Interviewer: The target is a ParB/Sulfiredoxin domain-containing protein from Erysipelotrichales, possibly a single domain of it: MRIIKVDISQINYQYRDYDQNLYDSVMRIGFSFPIQLIIKDNKYLCLDGHKRLSVLQDILEKNPQYKRGSQVYVLIKNNDNIRSNDCWRGRNSH

The starting binder is a nanobody: QVQLQESGGGLVQAGGSLRLSCAVSGSSFRIMNADWYRQAPGKQRELVASLNSNGNTNYADSVKGRFTITRDNAKNTVYLQMNSLKPEDTAVYYCHAELRPLDRYGSAPEYWGQGTQVTVSS

Here is the predicted structure of the unmutated complex.
Amino acid sequence: MRIIKVDISQINYQYRDYDQNLYDSVMRIGFSFPIQLIIKDNKYLCLDGHKRLSVLQDILEKNPQYKRGSQVYVLIKNNDNIRSNDCWRGRNSH
Amino acid sequence: QVQLQESGGGLVQAGGSLRLSCAVSGSSFRIMNADWYRQAPGKQRELVASLNSNGNTNYADSVKGRFTITRDNAKNTVYLQMNSLKPEDTAVYYCHAELRPLDRYGSAPEYWGQGTQVTVSS
Repeated sequence: MRIIKVDISQINYQYRDYDQNLYDSVMRIGFSFPIQLIIKDNKYLCLDGHKRLSVLQDILEKNPQYKRGSQVYVLIKNNDNIRSNDCWRGRNSH
Repeated sequence: QVQLQESGGGLVQAGGSLRLSCAVSGSSFRIMNADWYRQAPGKQRELVASLNSNGNTNYADSVKGRFTITRDNAKNTVYLQMNSLKPEDTAVYYCHAELRPLDRYGSAPEYWGQGTQVTVSS
């Protein structure tokens, strides 16, 4: 199991709604846990952390000088049983 | 008032090409996620292509190498270029997008277009 730093621009994630509490937490202490992702077709696909990445995207848009920067710790998961559409599927109205 | 309007569907011979367009009404939004879905008669709606705010794209295996999703930021329009079309691509294609208002953060409500028919004859 390996934890590395990856720039948010390299991570394939979906913007998710979040509340102010999460925004404030990320602003104050950053990410408490690594973003979980897999590698498929030479891309980093987010499994867990879409909301935290969405917060970071908005923080960086408001304040490009955010002191924790644009790089995040990620954990690369085994993808033997994980399909790519499970990582990037949009909302389902069903 | 935000609306998604698809265009560019129609009848095409197998091996042909079509370009679908999805225009977002207004200019007060940022596209956070944009997707194309399709639904053939008697089947579940399936995700075909997606493009996120980082510009990253993903494709269903059945269309990889043949379909390309792009965005024109100046026109707030999302495209699906469909090449090497097959009868199996016949479906209603739906634009889906999550749009964040330019003046606030933390919410990007989803919107759906009405759909456009693509029919590929053999």

Where do they meet?

Designer: At the target's loop from I11 to Y18, flanked by helices carrying Q57, D58, E61, W88 and R89. Numbering runs sequentially along each chain, without an antibody scheme. Every structure and binding effect here is predicted; nothing is measured.

Interviewer: Each trial alters the binder and is compared with the parent sequence, the best so far. Briefly, R to F at position 30 and binding?

Designer: Greatly impairs it, in the prediction. R30 in CDR1 forms a salt bridge with the target's E61. Phenylalanine cannot pair with that charge, which may be why no reliable complex emerges.

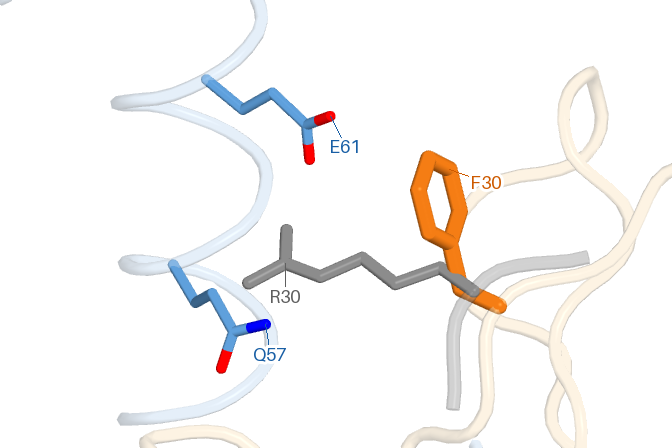
R to F at position 30 beside Q57 and E61, with old side chain gray, new orange and target residues blue. Dashes in these pictures mark polar contacts in a single prediction; a bond that most other predictions lack is treated as absent in the text.

Interviewer: Does N to Q at position 52 leave less affinity than the parent sequence has?

Designer: No, predicted affinity is about the same. The longer CDR2 amide keeps its hydrogen bond to the target's Y13 backbone and trades the one to N12 for packing. The parent stays.

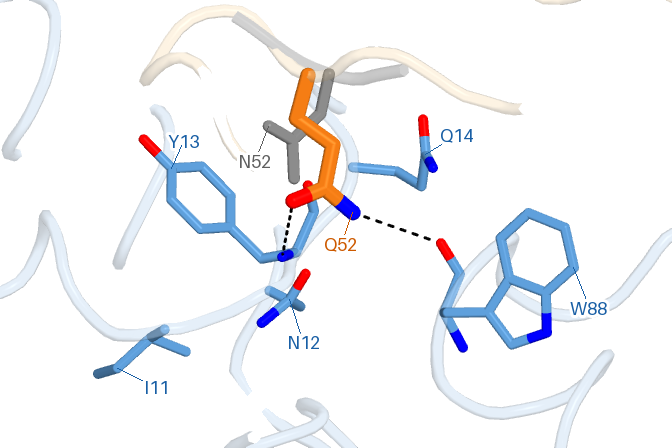
N to Q at position 52, near N12 and Y13.

Interviewer: Should I prioritize N to M at position 58?

Designer: No particular reason; modelled binding is essentially unchanged. Methionine, also in CDR2, gives up a hydrogen bond to the target's N12 but packs against L45 and S84 as well as W88. The effects may cancel, and the swap is set aside.

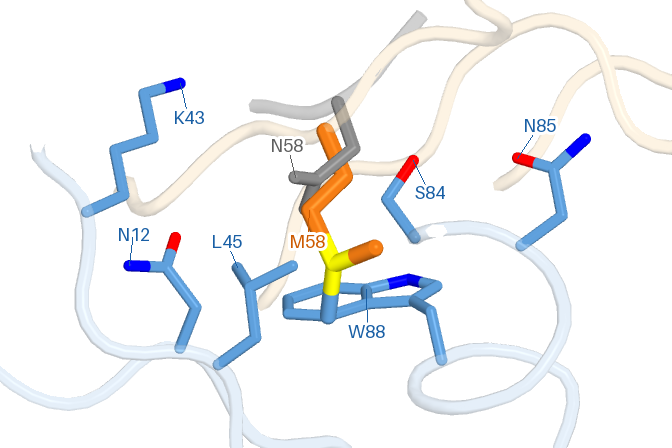
N to M at position 58, near N12, L45 and W88.

Interviewer: Is S to V at position 53 a gain or a loss?

Designer: A predicted gain. Serine hydrogen-bonds to the target's Q57; valine packs against it, while the binder's N54 takes over the bond. Binder N52 and N54 lose bonds to target N12 and I11, but the added nonpolar contact seems to compensate. V53 joins the parent sequence.

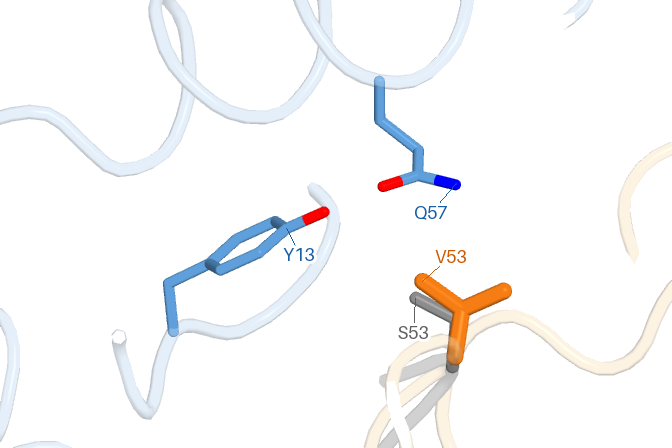
S to V at position 53, near Y13 and Q57.

Interviewer: True or false: with V53 present, N to Q at position 52 would outperform the parent.

Designer: False, it is predicted to underperform. Glutamine again packs on the target's N12 and Y13, but binder N54 leaves S9 and Q57 for the backbone of I8 and I11. A swap's value apparently depends on its neighbors.

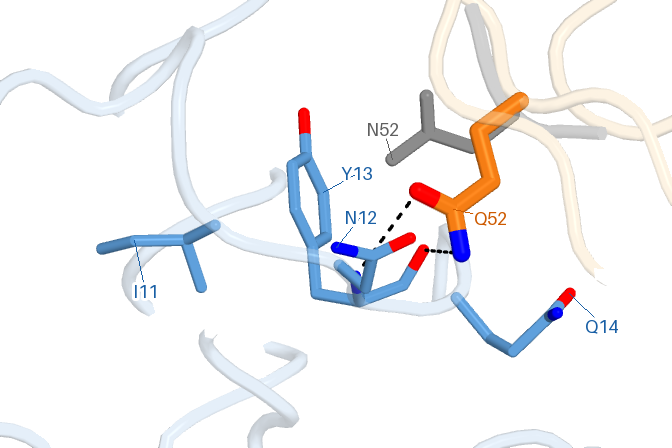
N to Q at position 52, near I11, N12 and Y13.

Interviewer: Take N to T at position 33, Y to R at 59, H to W at 96 and E to D at 98. Is binding tightened or loosened?

Designer: Much loosened, by the look of the model, which finds no dependable arrangement. In the parent, N33 bonds to the target's Y15 backbone and E98 pairs with R91; shorter side chains may not reach. Binder positions 59 and 96 only graze the target, but no swap can be singled out.

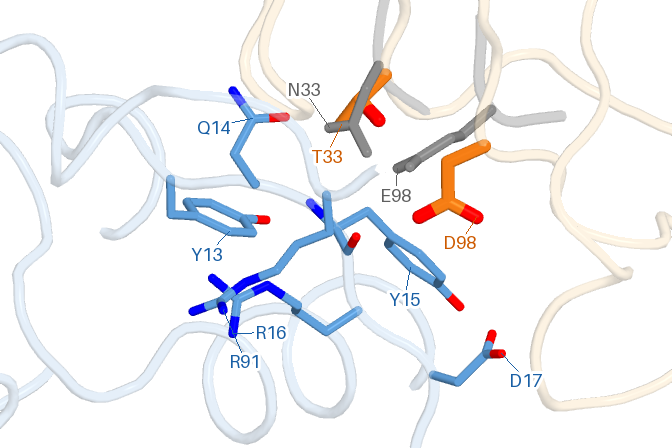
N to T at position 33 and E to D at 98, near Y15 and R91.

Interviewer: What does G to R at position 106 do to binding?

Designer: It sharply impairs predicted binding. This CDR3 residue keeps its backbone bond to the target's Y18 and adds contacts with Q20, though the bond to Y15 goes. The contacts alone don't explain so large a drop; perhaps the loop needs glycine's backbone freedom.

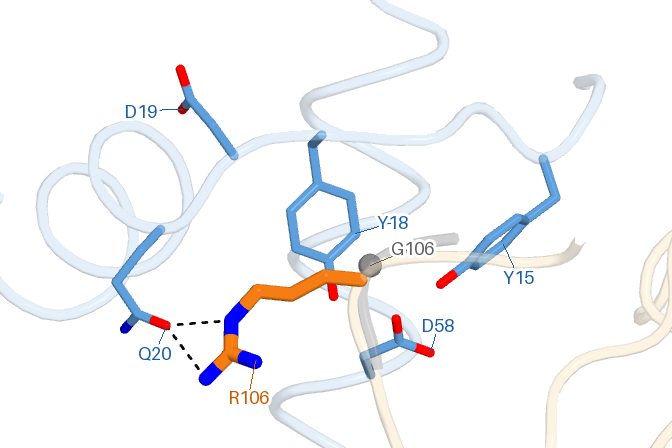
G to R at position 106, near Y15, Y18 and Q20.

Interviewer: Does A to L at position 108 leave less affinity?

Designer: Yes, less is predicted. Leucine spreads over the target's Y15, R16 and D17, but alanine's backbone bond to D17 disappears, along with several CDR2 contacts. The bulk may nudge the binder out of place.

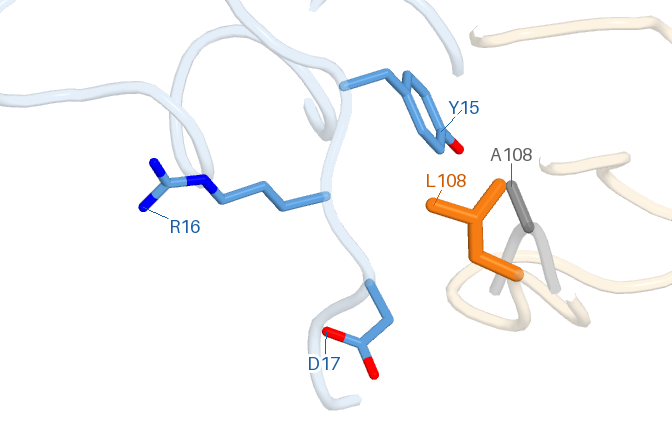
A to L at position 108, near Y15, R16 and D17.

Interviewer: Should I prioritize R to Y at position 100?

Designer: No, predicted binding falls steeply, with no trustworthy complex. R100 in CDR3 bridges the target's D58 and E61 and rests on Y15. A neutral ring presumably cannot satisfy that acidic pair.

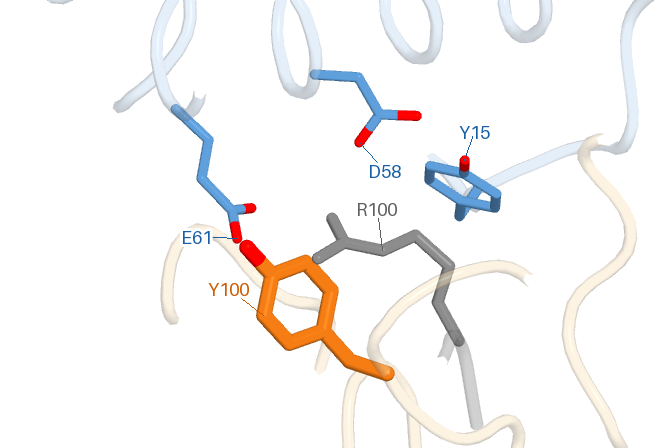
R to Y at position 100, overlaid on the parent's pose, near Y15, D58 and E61.

Interviewer: Gain or loss: N to R at position 58, H to T at 96, Y to S at 105 and S to Y at 107?

Designer: A large predicted loss, and the binder shifts. Y105 lies against the target's D58, E61 and K62, whereas serine reaches only D58. Binder position 107 loses its hydrogen bond to D17, while 58 still meets W88 and 96 stays peripheral. The blame cannot be apportioned.

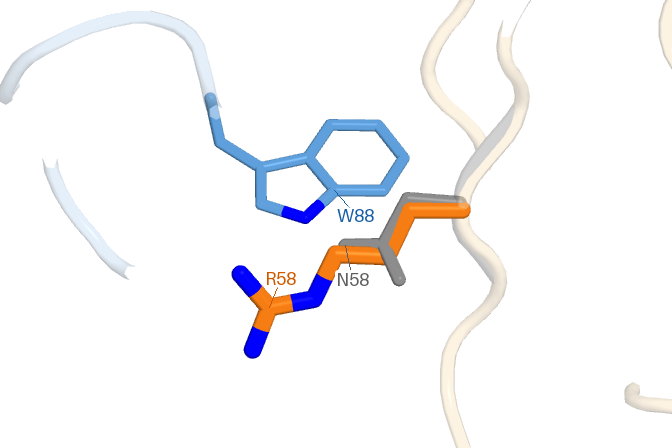
N to R at position 58 near W88, with the parent overlaid on the new pose.

Interviewer: True or false: S to W at position 50, N to Q at 52, N to M at 58 and A to L at 108 together beat the parent.

Designer: True, they are predicted to outperform it. Serine hardly reaches the target, while tryptophan packs against Y13, Q14, W88 and R89. Binder Q52 bonds to N12 and the Y13 backbone, M58 covers N12, L45 and W88, and L108 lies along Y15 to D17. The latter three bring no gain singly, so W50 may be filling a gap, but it is never tested alone. All four enter the parent sequence.

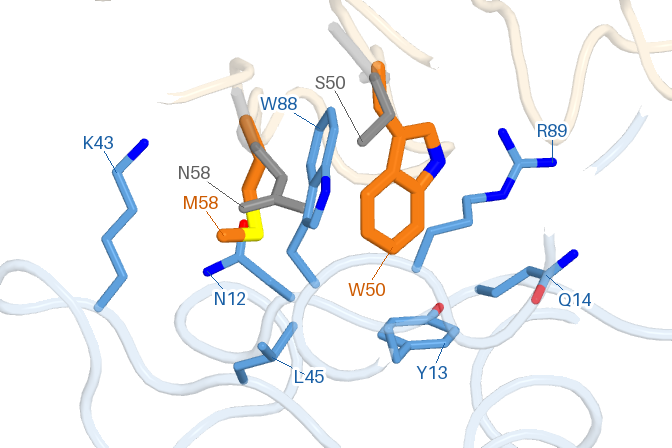
S to W at position 50 and N to M at 58, near Y13, Q14, L45, W88 and R89.

Interviewer: With N to K at position 33, is binding tightened or loosened?

Designer: Greatly loosened, going by the prediction; no convincing placement remains. Asparagine bonds to the target's Y15 backbone. Lysine probably has the wrong reach, and brings positive charge near the target's R16 and R89.

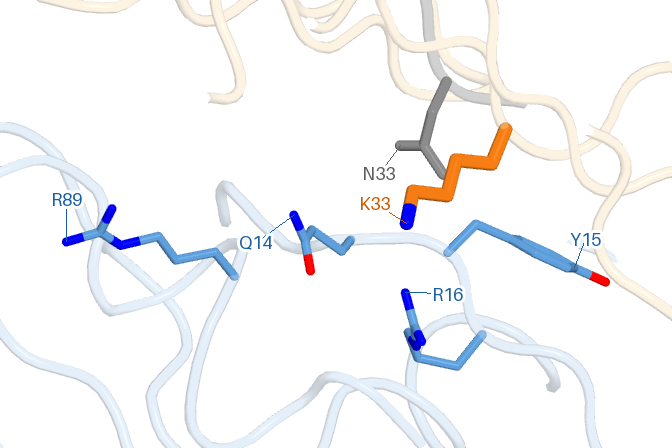
N to K at position 33, near Y15, R16 and R89.

Interviewer: Briefly, G to V at position 106?

Designer: It impairs predicted binding. The backbone bond to the target's Y18 goes, valine merely brushes D17, and binder R100 loses its bridge to E61. That again suggests a loop shape suited to glycine.

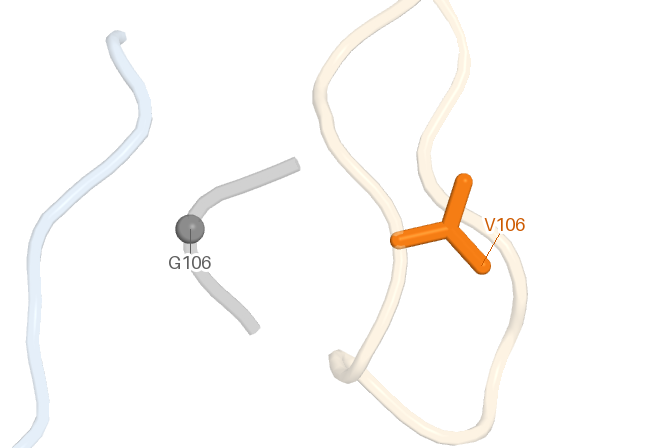
G to V at position 106, with the parent overlaid on the new pose and no target residue near enough to draw.

Interviewer: Is affinity lower with Y to Q at position 105, G to D at 106, L to I at 108 and E to L at 110?

Designer: Yes, far lower in the prediction, which yields no settled complex. Binder E110 has no steady partner, but the others hold the target's Y15 to Y18 stretch and acidic helix. Aspartate near the target's D17 and D58 might be repelled, though it is only one suspect.

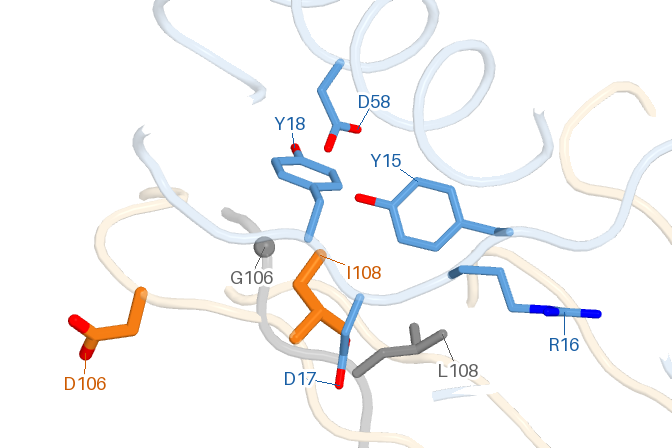
G to D at position 106 and L to I at 108, near Y15, D17, Y18 and D58.

Interviewer: Should I prioritize D to E at position 35, N to V at 56, E to K at 98 and R to H at 100?

Designer: No, expected binding drops heavily, without a credible pose. The parent's D35 and E98 both pair with the target's R89, so lysine would face a like charge. Valine lacks N56's amide for bonding to the S9 and I11 backbone, and histidine poorly replaces R100's charge. Any of these could contribute.

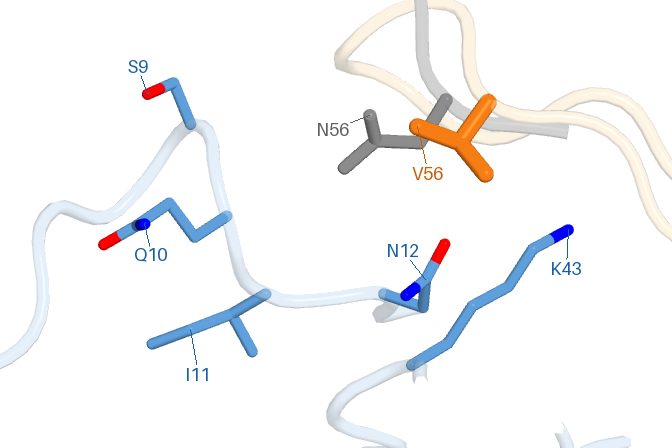
N to V at position 56, near S9, I11 and N12.

Interviewer: Gain or loss: M to P at position 32, W to S at 50, Q to I at 52 and R to L at 100?

Designer: A large predicted loss, with placement left uncertain. The set removes W50's broad packing, Q52's hydrogen bonds and R100's salt bridges, and puts rigid proline where M32 meets the target's Y15. Their separate costs are unknown.

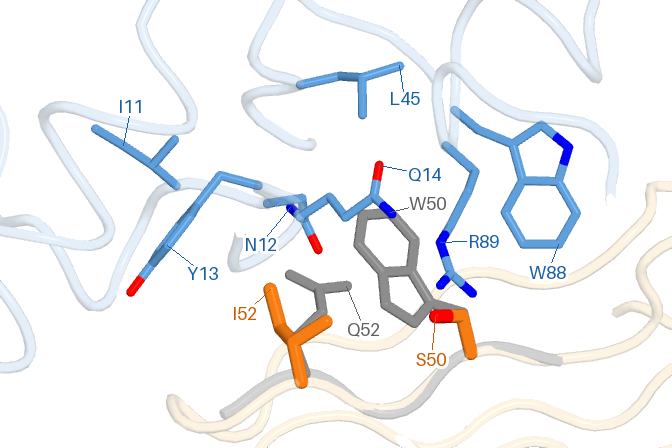
W to S at position 50 and Q to I at 52, overlaid on the parent's pose, near N12, Y13 and W88.

Interviewer: True or false: W to S at position 50, Q to F at 52, V to S at 53 and M to N at 58 would outperform the parent.

Designer: False, they are predicted to underperform. Three swaps restore starting residues, giving up packing on the target's Q14, R89 and L45. Phenylalanine contacts N12, Y13 and W88, perhaps partly standing in for tryptophan, but lacks glutamine's hydrogen bonds.

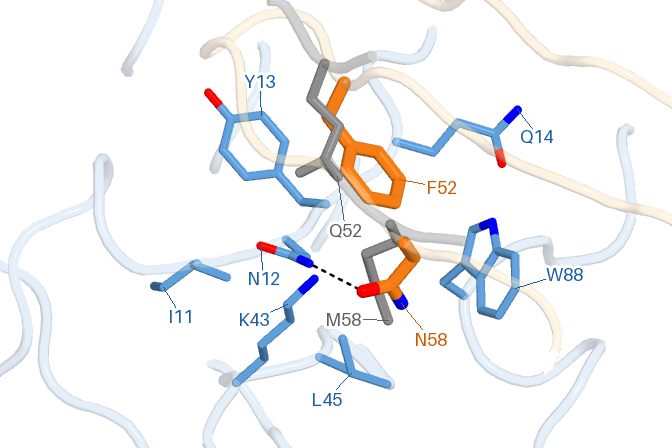
Q to F at position 52 and M to N at 58, near N12, Y13, L45 and W88.

Interviewer: And W to S at position 50, Q to R at 52, M to N at 58 and G to A at 106: tightened or loosened?

Designer: Much loosened, as modelled, and no firm pose appears. Smaller residues at 50 and 58 should cover less around the target's W88, while 52 gains a charge and 106 loses flexibility. The causes cannot be separated.

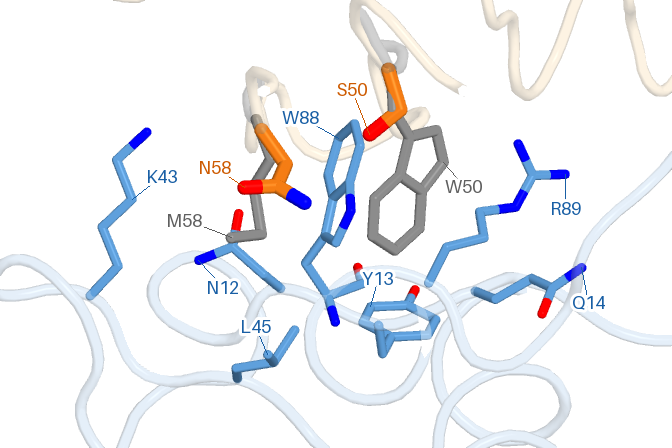
W to S at position 50 and M to N at 58, overlaid on the parent's pose, near L45, W88 and R89.

Interviewer: Briefly, L to Y at position 108?

Designer: It severely impairs predicted binding, leaving no reliable complex. Leucine lies against the target's Y15, R16 and D17, where a rigid ring may be too large.

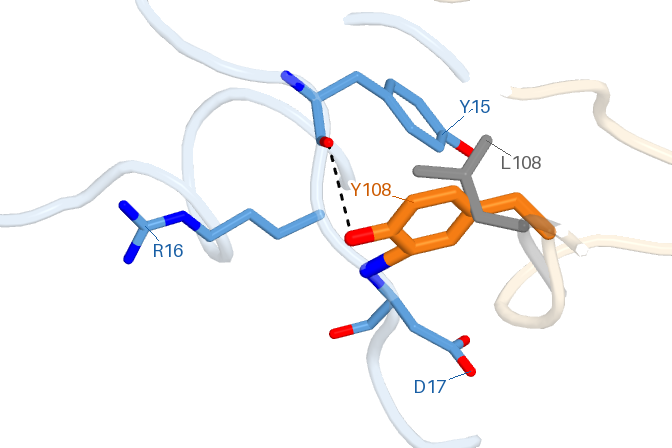
L to Y at position 108, near Y15, R16 and D17.

Interviewer: Which design comes out best?

Designer: The one carrying W50, Q52, V53, M58 and L108, predicted to bind far better than the start, with a confidently modelled interface: QVQLQESGGGLVQAGGSLRLSCAVSGSSFRIMNADWYRQAPGKQRELVAWLQVNGNTMYADSVKGRFTITRDNAKNTVYLQMNSLKPEDTAVYYCHAELRPLDRYGSLPEYWGQGTQVTVSS

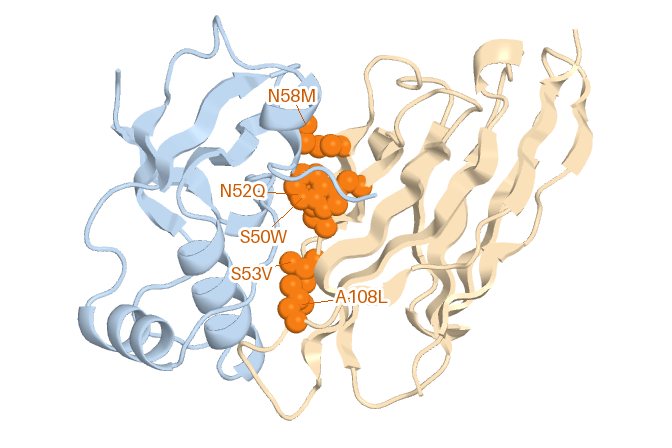
The final complex, target pale blue and binder pale orange, with changed side chains as orange spheres.

Interviewer: What does this target want from a binder?

Designer: The predictions favor arginines at binder positions 30 and 100, facing the target's acidic helix, with Y105 alongside and acidic residues at 35 and 98 opposite R89. Along the target's I8 to Y18 stretch, they favor amides at 33, 52, 54 and 56 for backbone hydrogen bonds, and glycine at 106. For packing, they favor valine at 53, and tryptophan at 50 with methionine at 58 around the target's W88, adopted together with Q52 and L108. They argue against aromatics replacing those arginines, lysine at 33, larger residues at 106, tyrosine at 108, and adding Q52 or L108 alone.